# Shaping a minibinder against a zinc uptake regulator

How does a small helical protein hold a surface that mixes greasy side chains with flexible, positively charged ones? Covering hydrocarbon is usually favorable, but every polar group taken out of water needs a new partner. That is the problem at this site on the zinc uptake regulation protein from Acetobacteraceae.

Target sequence: MKEHVTQPSRGVHQASNAPNGRITSLLNDVIEVLTETDFPLSAYDILRCVSRPDRRRLAPPTIYRALEKLIANGLVGRLESRNAFVRIRTGDPSRLVYCICDRCGAAQAVENTSSCQLIDSAAETLGFQVRHRVMEVQGVCAQCSTCPSFSSASQHPNQNDLPTRAPK

Starting minibinder, 88 residues: GLNSAQQRAFTLAGIENLIEDVEENLAKARSSGAKRRARRALRQLHALMAEVIAAKERTRGMSEADKLRTYQALLRRAEAIDRDYYSQ

The two are predicted to dock like this:
């Protein structure tokens, strides 16, 4: 089956298909990793996914430096409640609301200008000047809401603690 | 793929990352030659960043494909500056 034809992997086949330099190759790999999943990834998760045996020492920046540049340019969003990162696919990053599922951990983004205006207006009643908004809500996504095992696992009234089921 | 706006954002992110990398090297440089090489690369990268910023207006009205090619070409120039800097 060695037609070396099935699928070239990054950095293993001839480098003629790797037009990016050492720094932008890392940025591209981070974007690709985040694009392929709906789950927020920590910086360490991203680092594991982009690490390859053949990565050249021409990319000295840490994963956090790469993420900082991608965030500043609106390609990646940071979920502050989870210390994790997502790809921004569409919309203005400053107007995104992230919906984070407590059951499965997936995150979805919704652009909502009206919510931004309401938040800014409320802050203005204090004379507060809004420079940055972090808009995250936690709950249960549609898929988890229709799962019979979740529905049948009705909660005890005093389970107020959020399950911390995000092991490594 | 990236659309043209995303490619522009990626190109800016790449140039900013290269600038930060060279600035770190400049801060650690021990010879006047190393400092001179770092400062020259920084001038080239900042000029290129200004070109990317200006390219938004220059590409108004172009097709999506032509906008993509414009930003990809600017990224390749940034990578060439980086290669030249580290080849010295």
């Amino acid at each position: 089956m060695k037609e070396h034809v099935t699928q070239p992997s990054r950095g293993v086949h001839q480098a003629s298909n790797a037009p990016n330099g050492r720094i932008t190759s890392l940025l591209n790999d981070v974007i690709e990793v985040l694009t392929e999943t709906d789950f927020p990834l920590s910086a360490y998760d991203i680092l594991r996914c982009v690490s390859r045996p053949d990565r050249r020492r021409l990319a000295p920046p840490t994963i956090y430096r790469a993420l900082e540049k991608l965030i500043a340019n609106g390609l990646v969003g940071r979920l502050e409640s989870r210390n994790a990162f997502v790809r921004i696919r569409t919309g203005d990053p400053s107007r995104l609301v992230y919906c984070i599922c407590d059951r499965c951990g997936a995150a979805q983004a919704v652009e909502n200008t009206s919510s931004c205006q309401l938040i800014d207006s409320a802050a203005e009643t204090l004379g507060f000047q809004v420079r940055h908004r972090v808009m995250e809500v936690q709950g249960v996504c549609a898929q988890c809401s229709t799962c019979p095992s979740f529905s049948s696992a009705s909660q005890h009234p005093n389970q107020n603690d959020l399950p911390t089921r995000a092991p490594k | 793929g990236l659309n043209s706006a995303q490619q522009r954002a990626f190109t800016l992110a790449g140039i900013e990352n290269l600038i930060e990398d060279v600035e770190e090297n400049l801060a650690k440089a021990r010879s006047s030659g190393a400092k001179r090489r770092a400062r020259r690369a920084l001038r080239q990268l900042h000029a290129l960043m200004a070109e990317v910023i200006a390219a938004k207006e220059r590409t108004r009205g172009m097709s999506e494909a032509d906008k993509l090619r414009t930003y990809q070409a600017l990224l390749r120039r940034a990578e060439a500056i980086d290669r030249d800097y580290y080849s010295q």

All structures here are computed, and every effect on binding is a judgment from a modelled interface, with nothing measured. Each candidate is made from the best design so far, called the reference, and compared with it.

## D82E

Does D82E weaken or strengthen the grip? It is predicted to strengthen it.

On binder helix 3, D82 only grazes target R22. Glutamate, one methylene longer, rests against target G21 and I23 and hydrogen-bonds to the backbone of R22 and I23. A target helix begins here, and the exposed backbone NH groups at such a spot suit a carboxylate. The charge is unchanged, so reach probably explains the gain. This candidate becomes the reference.

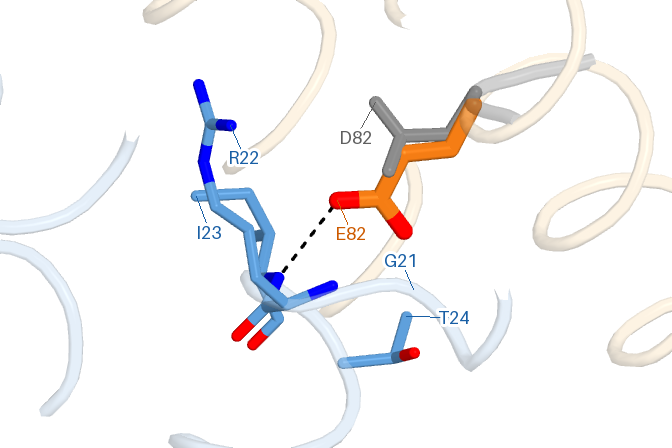
D82E beside target G21, R22, I23 and T24, with the old side chain gray, the new one orange and target residues blue. The close-ups each come from a single predicted structure, whose polar contacts are dashed; the text counts only contacts that most of the models share.

## A9G+L75F

Is A9G+L75F a gain, a loss or neutral? A large predicted loss.

On binder helix 1, A9 sits against target N73 and L75, which glycine hardly reaches. Binder position 75 meets target T24 with either side chain. The pose shifts, binder N17 and E24 lose contacts with target R65, and binder E79 loses its hydrogen bond to target T24. We cannot assign the damage to either change alone.

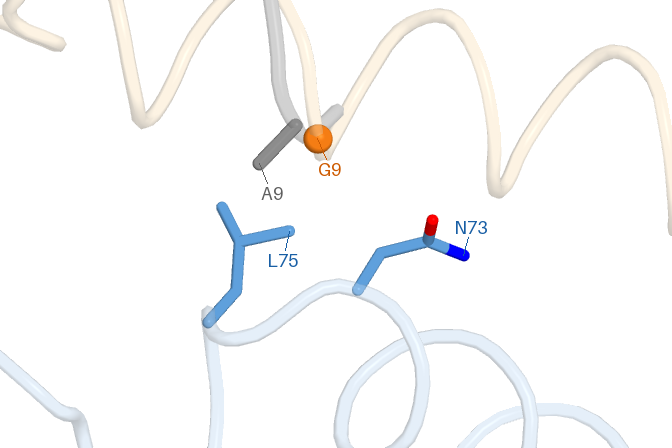
A9G beside target N73 and L75.

## A9Y+A13V+E79Q

Does binding rise after A9Y+A13V+E79Q? No, it is predicted to fall steeply.

In the reference, binder A9 and A13 fit against the target patch of K69, N73 and L75, while binder E79 hydrogen-bonds to target T24. The candidate cannot be placed reliably, so its contacts are unknown. Crowding where the alanines sat is plausible but unproven.

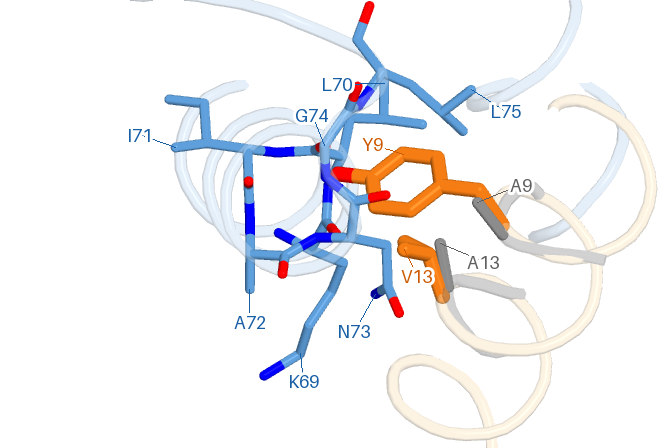
A9Y+A13V laid onto the reference pose, beside target K69 through L75.

## E82K

Is E82K an upgrade over the reference? No, it is a severe computed downgrade.

No trustworthy pose emerges. Lysine cannot accept the hydrogen bonds that glutamate takes from the backbone of target R22 and I23, and it brings positive charge to the positive end of a helix. Both effects probably matter.

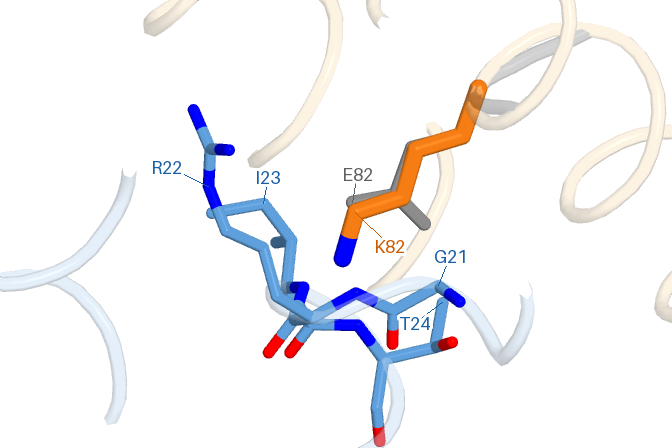
E82K laid onto the reference pose, beside target G21 through T24.

## L12M+E16T

Would binding suffer with L12M+E16T? Yes, badly, according to the prediction.

Binder position 12 only brushes target N73 either way. Binder T16 still touches target K69 but lacks glutamate's hydrogen bond to N73, and binder N17 and E20 stop packing against target R65. The missing hydrogen bond is a reasonable suspect, though the pair does not isolate it.

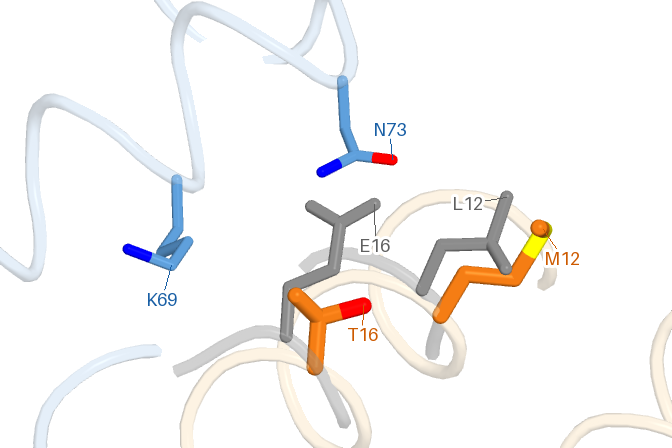
L12M+E16T beside target K69 and N73.

## G14I+E82D

Would G14I+E82D tighten or loosen the grip? It is expected to loosen it greatly.

Binder I14 gains packing against target T24 and L27, and binder Q6 gains a hydrogen bond to the backbone of target I88. However, the shorter D82 keeps no stable hold on the target, while binder A13 loses packing with target K69, as binder N17 and E20 do with target R65. Either the lost bonds at position 82 or the added bulk at 14 could be responsible.

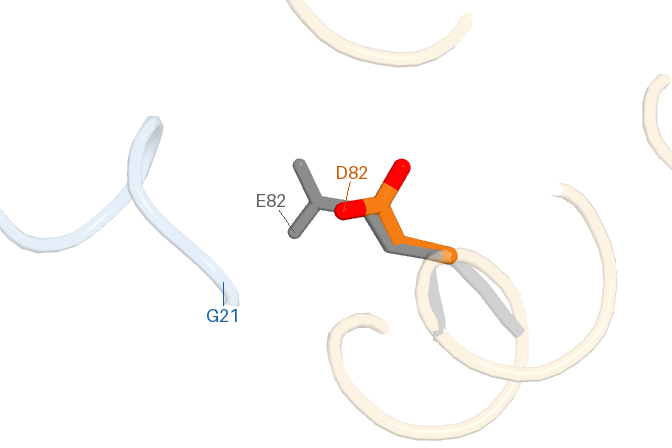
E82D near target G21, with the old binder laid onto the new pose.

## Q7M+L75F+E79Q

Does Q7M+L75F+E79Q weaken or strengthen the hold? The modelled hold strengthens, and all three changes carry forward.

Binder position 7 has no lasting target contact before or after. Binder F75 and Q79 both stay against target T24, although position 79 gives up its hydrogen bond. Binder E82 now bonds to the backbone of that threonine, binder F10 reaches target L70, and binder D21 meets target I23. Better overall seating may explain the gain. L75F also appears in an earlier losing pair, so a group's result is no verdict on each member.

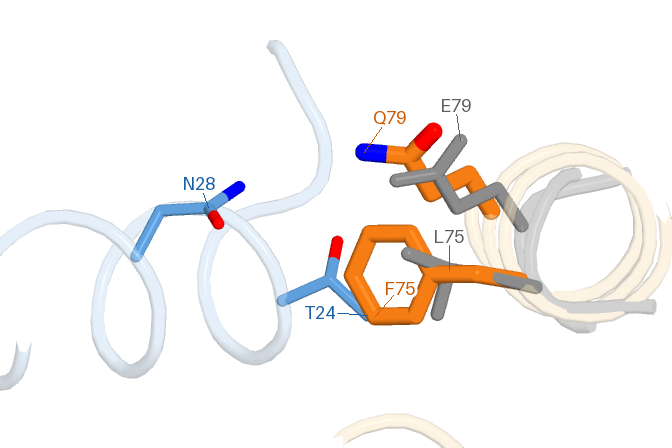
L75F+E79Q beside target T24 and N28.

## A9G+N17Y

Should we call A9G+N17Y a gain, a loss or neutral? A predicted gain, and the pair joins the reference.

Binder Y17 keeps asparagine's contacts with target I23, R65 and K69, adds A66, and hydrogen-bonds to the backbone of T62. A tyrosine ring can cover nonpolar surface, including the stems of arginine and lysine, while its hydroxyl finds a polar partner. Binder G9 again all but loses target N73 and L75, so tyrosine is the likelier contributor, though it is not tested alone.

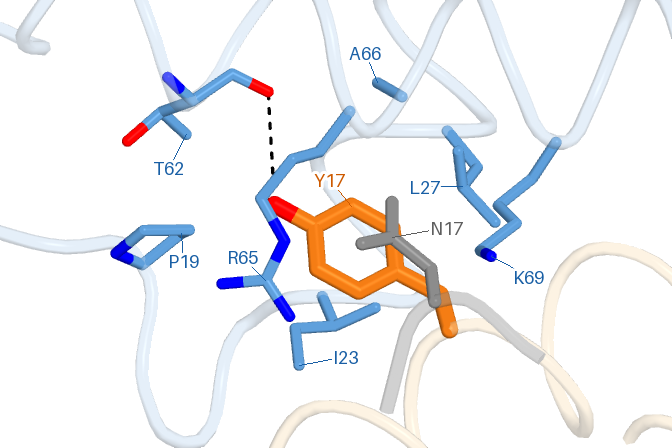
N17Y among target I23, T62, R65, A66 and K69.

## E20V+E82R

Does binding rise with E20V+E82R? No, the computed binding drops sharply.

In the reference, binder E20 forms salt bridges with target R65 and K69, and binder E82 bonds to the backbone of target R22, I23 and T24. The candidate removes both carboxylates and finds no dependable pose. Its resemblance to E82K suggests that positive charge suits position 82 poorly, although valine may contribute.

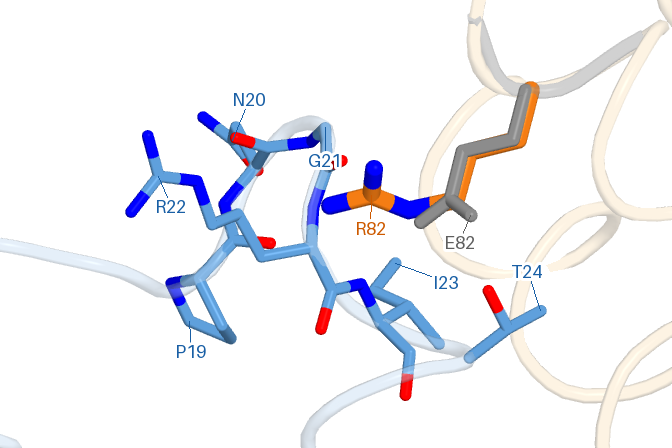
E82R laid onto the reference pose, beside target P19 through T24.

## E16V

Is E16V an upgrade? No, it is a large predicted downgrade.

Valine leans on target K69 but cannot make glutamate's hydrogen bond to target N73. This single change agrees with the earlier threonine candidate: both short, branched residues lose that bond. Both also favor helices less than glutamate does, which may add to the cost.

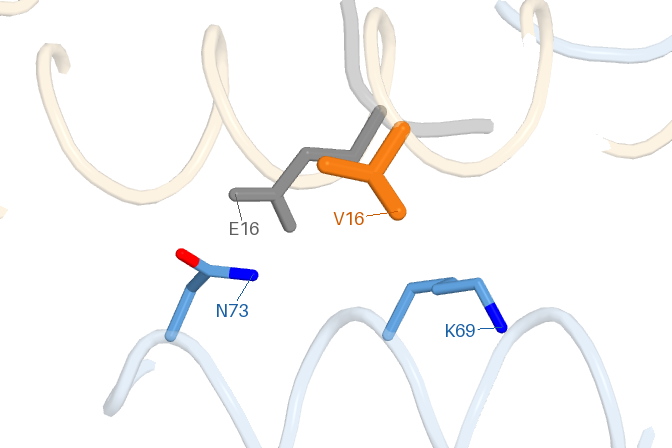
E16V beside target K69 and N73.

## E24W

Would binding suffer with E24W? No, it is expected to hold steady.

The binder trades a salt bridge with target R65 for tryptophan packing against target A15, and binder L2 picks up target L75. These effects may cancel, or each may be small. The reference stays as it is.

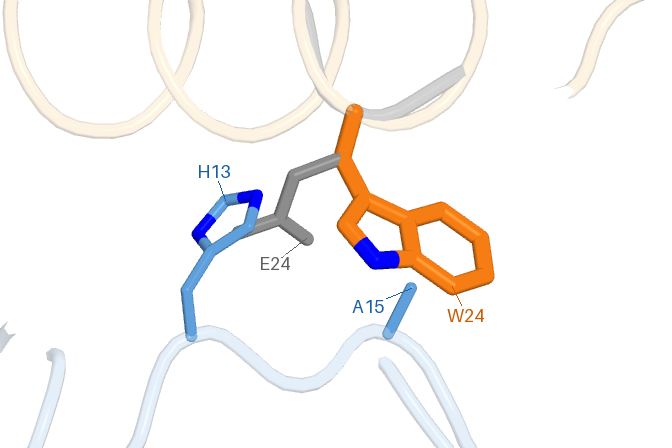
E24W near target H13 and A15, with the old binder laid onto the new pose.

## G1D+E20Q+E24D

Would G1D+E20Q+E24D tighten or loosen the grip? Likely neither, by the prediction.

Binder position 1 loses its backbone hydrogen bond to target R87. Binder Q20 replaces the salt bridges with packing against target R65 and a hydrogen bond to K69, while binder D24 preserves the bridge to target R65. These polar contacts seem adaptable. None of the changes is kept.

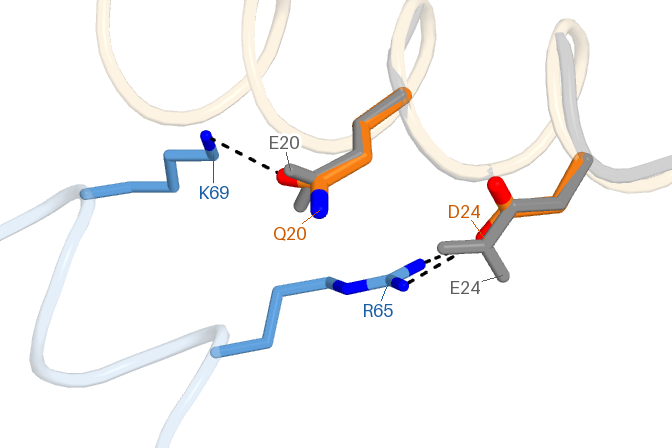
E20Q+E24D beside target R65 and K69, with the old binder laid onto the new pose.

## D21E+Q79E

Does D21E+Q79E weaken or strengthen the grip? Neither: the modelled grip is essentially unchanged.

Binder position 21 moves its salt bridge from target R65 to R22 and still touches I23. Binder position 79 remains against target T24. One arginine partner appears about as useful as the other, and the reference stands.

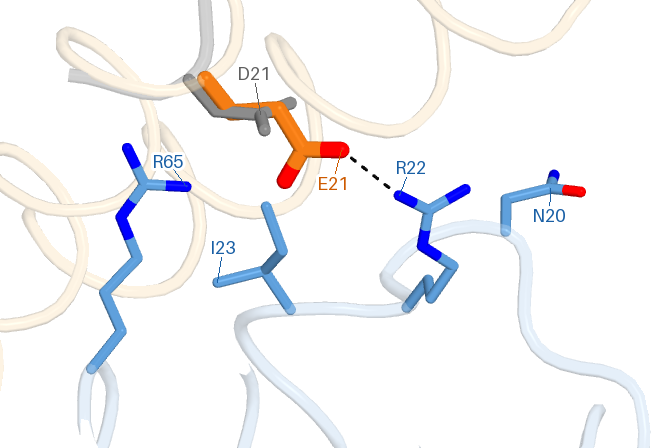
D21E among target N20, R22, I23 and R65.

## E20Q

Is E20Q alone a gain, a loss or neutral? It is predicted to be neutral, and is not adopted.

Glutamine gives up the salt bridges to target R65 and K69 but hydrogen-bonds to K69. Exposed ion pairs compete with water, which may be why a neutral partner serves about equally well.

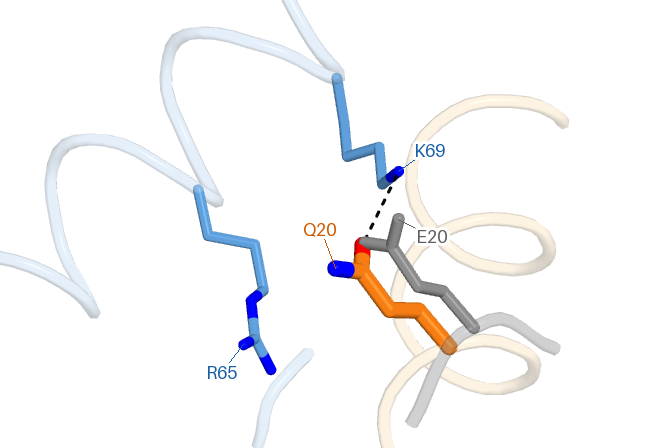
E20Q beside target R65 and K69.

## E20H+F75D+Y86L

Does binding rise after E20H+F75D+Y86L? No, it is computed to fall a long way.

Binder H20 packs and hydrogen-bonds with target R65 in place of the salt bridges, binder D75 lets go of target T24, and binder position 86 moves from target G21 to R22. Binder Y17 gains a hydrogen bond to target R65, but binder E24 loses its bridge there, and binder E82 loses packing with target T24. Replacing an aromatic contact with a charge may be the main cost, though no change is isolated.

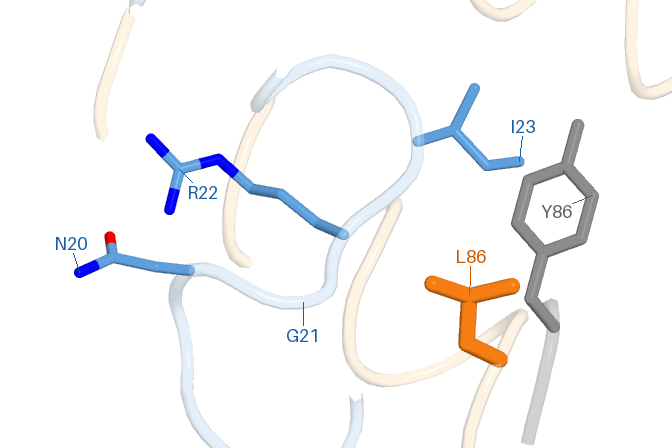
Y86L beside target N20 through I23.

## Q79A

Is Q79A an upgrade over the reference? No, it is a predicted sideways move.

Alanine still touches target T24, although binder E82 loses its packing against that residue. The glutamine amide apparently adds little, and the reference is retained.

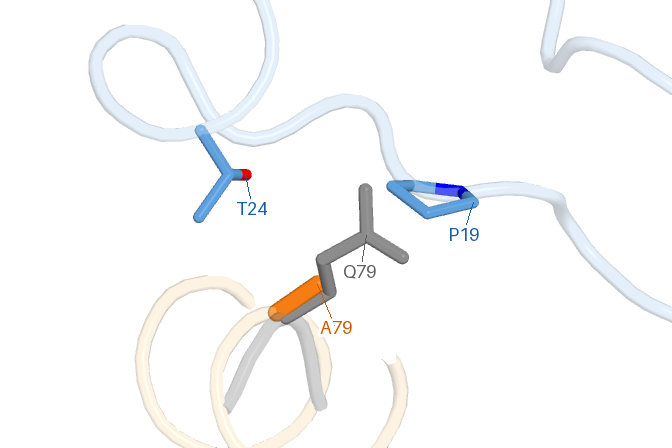
Q79A near target P19 and T24, with the old binder laid onto the new pose.

## What this target wants

The best design carries Q7M+A9G+N17Y+L75F+E79Q+D82E. Its interface is modelled with confidence, and its predicted binding is far better than that of the start.

Final sequence: GLNSAQMRGFTLAGIEYLIEDVEENLAKARSSGAKRRARRALRQLHALMAEVIAAKERTRGMSEADKLRTYQALFRRAQAIERDYYSQ

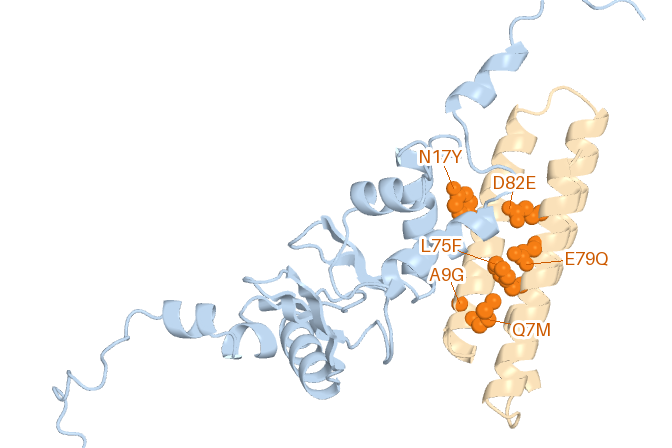
The final complex, with the target pale blue, the binder pale orange and side chains that differ from the start as orange spheres.

The predictions most clearly favor two binder glutamates: E82, reaching the backbone of target R22, I23 and T24, and E16, bonding to target N73. They also favor a design with Y17 lying across target I23, R65, A66 and K69, and F75 against target T24, although both arrive with other changes.

Binder F10 covers a largely nonpolar patch including target L27, I31, L70 and L75, and binder Q6 bonds to target R87, I88 and R89. Neither is varied, so their value is inferred from contacts. Binder positions 20, 21, 24 and 79 tolerate some substitution.

The predictions argue against positive charge or a shorter acid at binder position 82, and against short, branched residues at 16. More tentatively, they discourage extra bulk at binder positions 9, 13 and 14, and an acid at 75.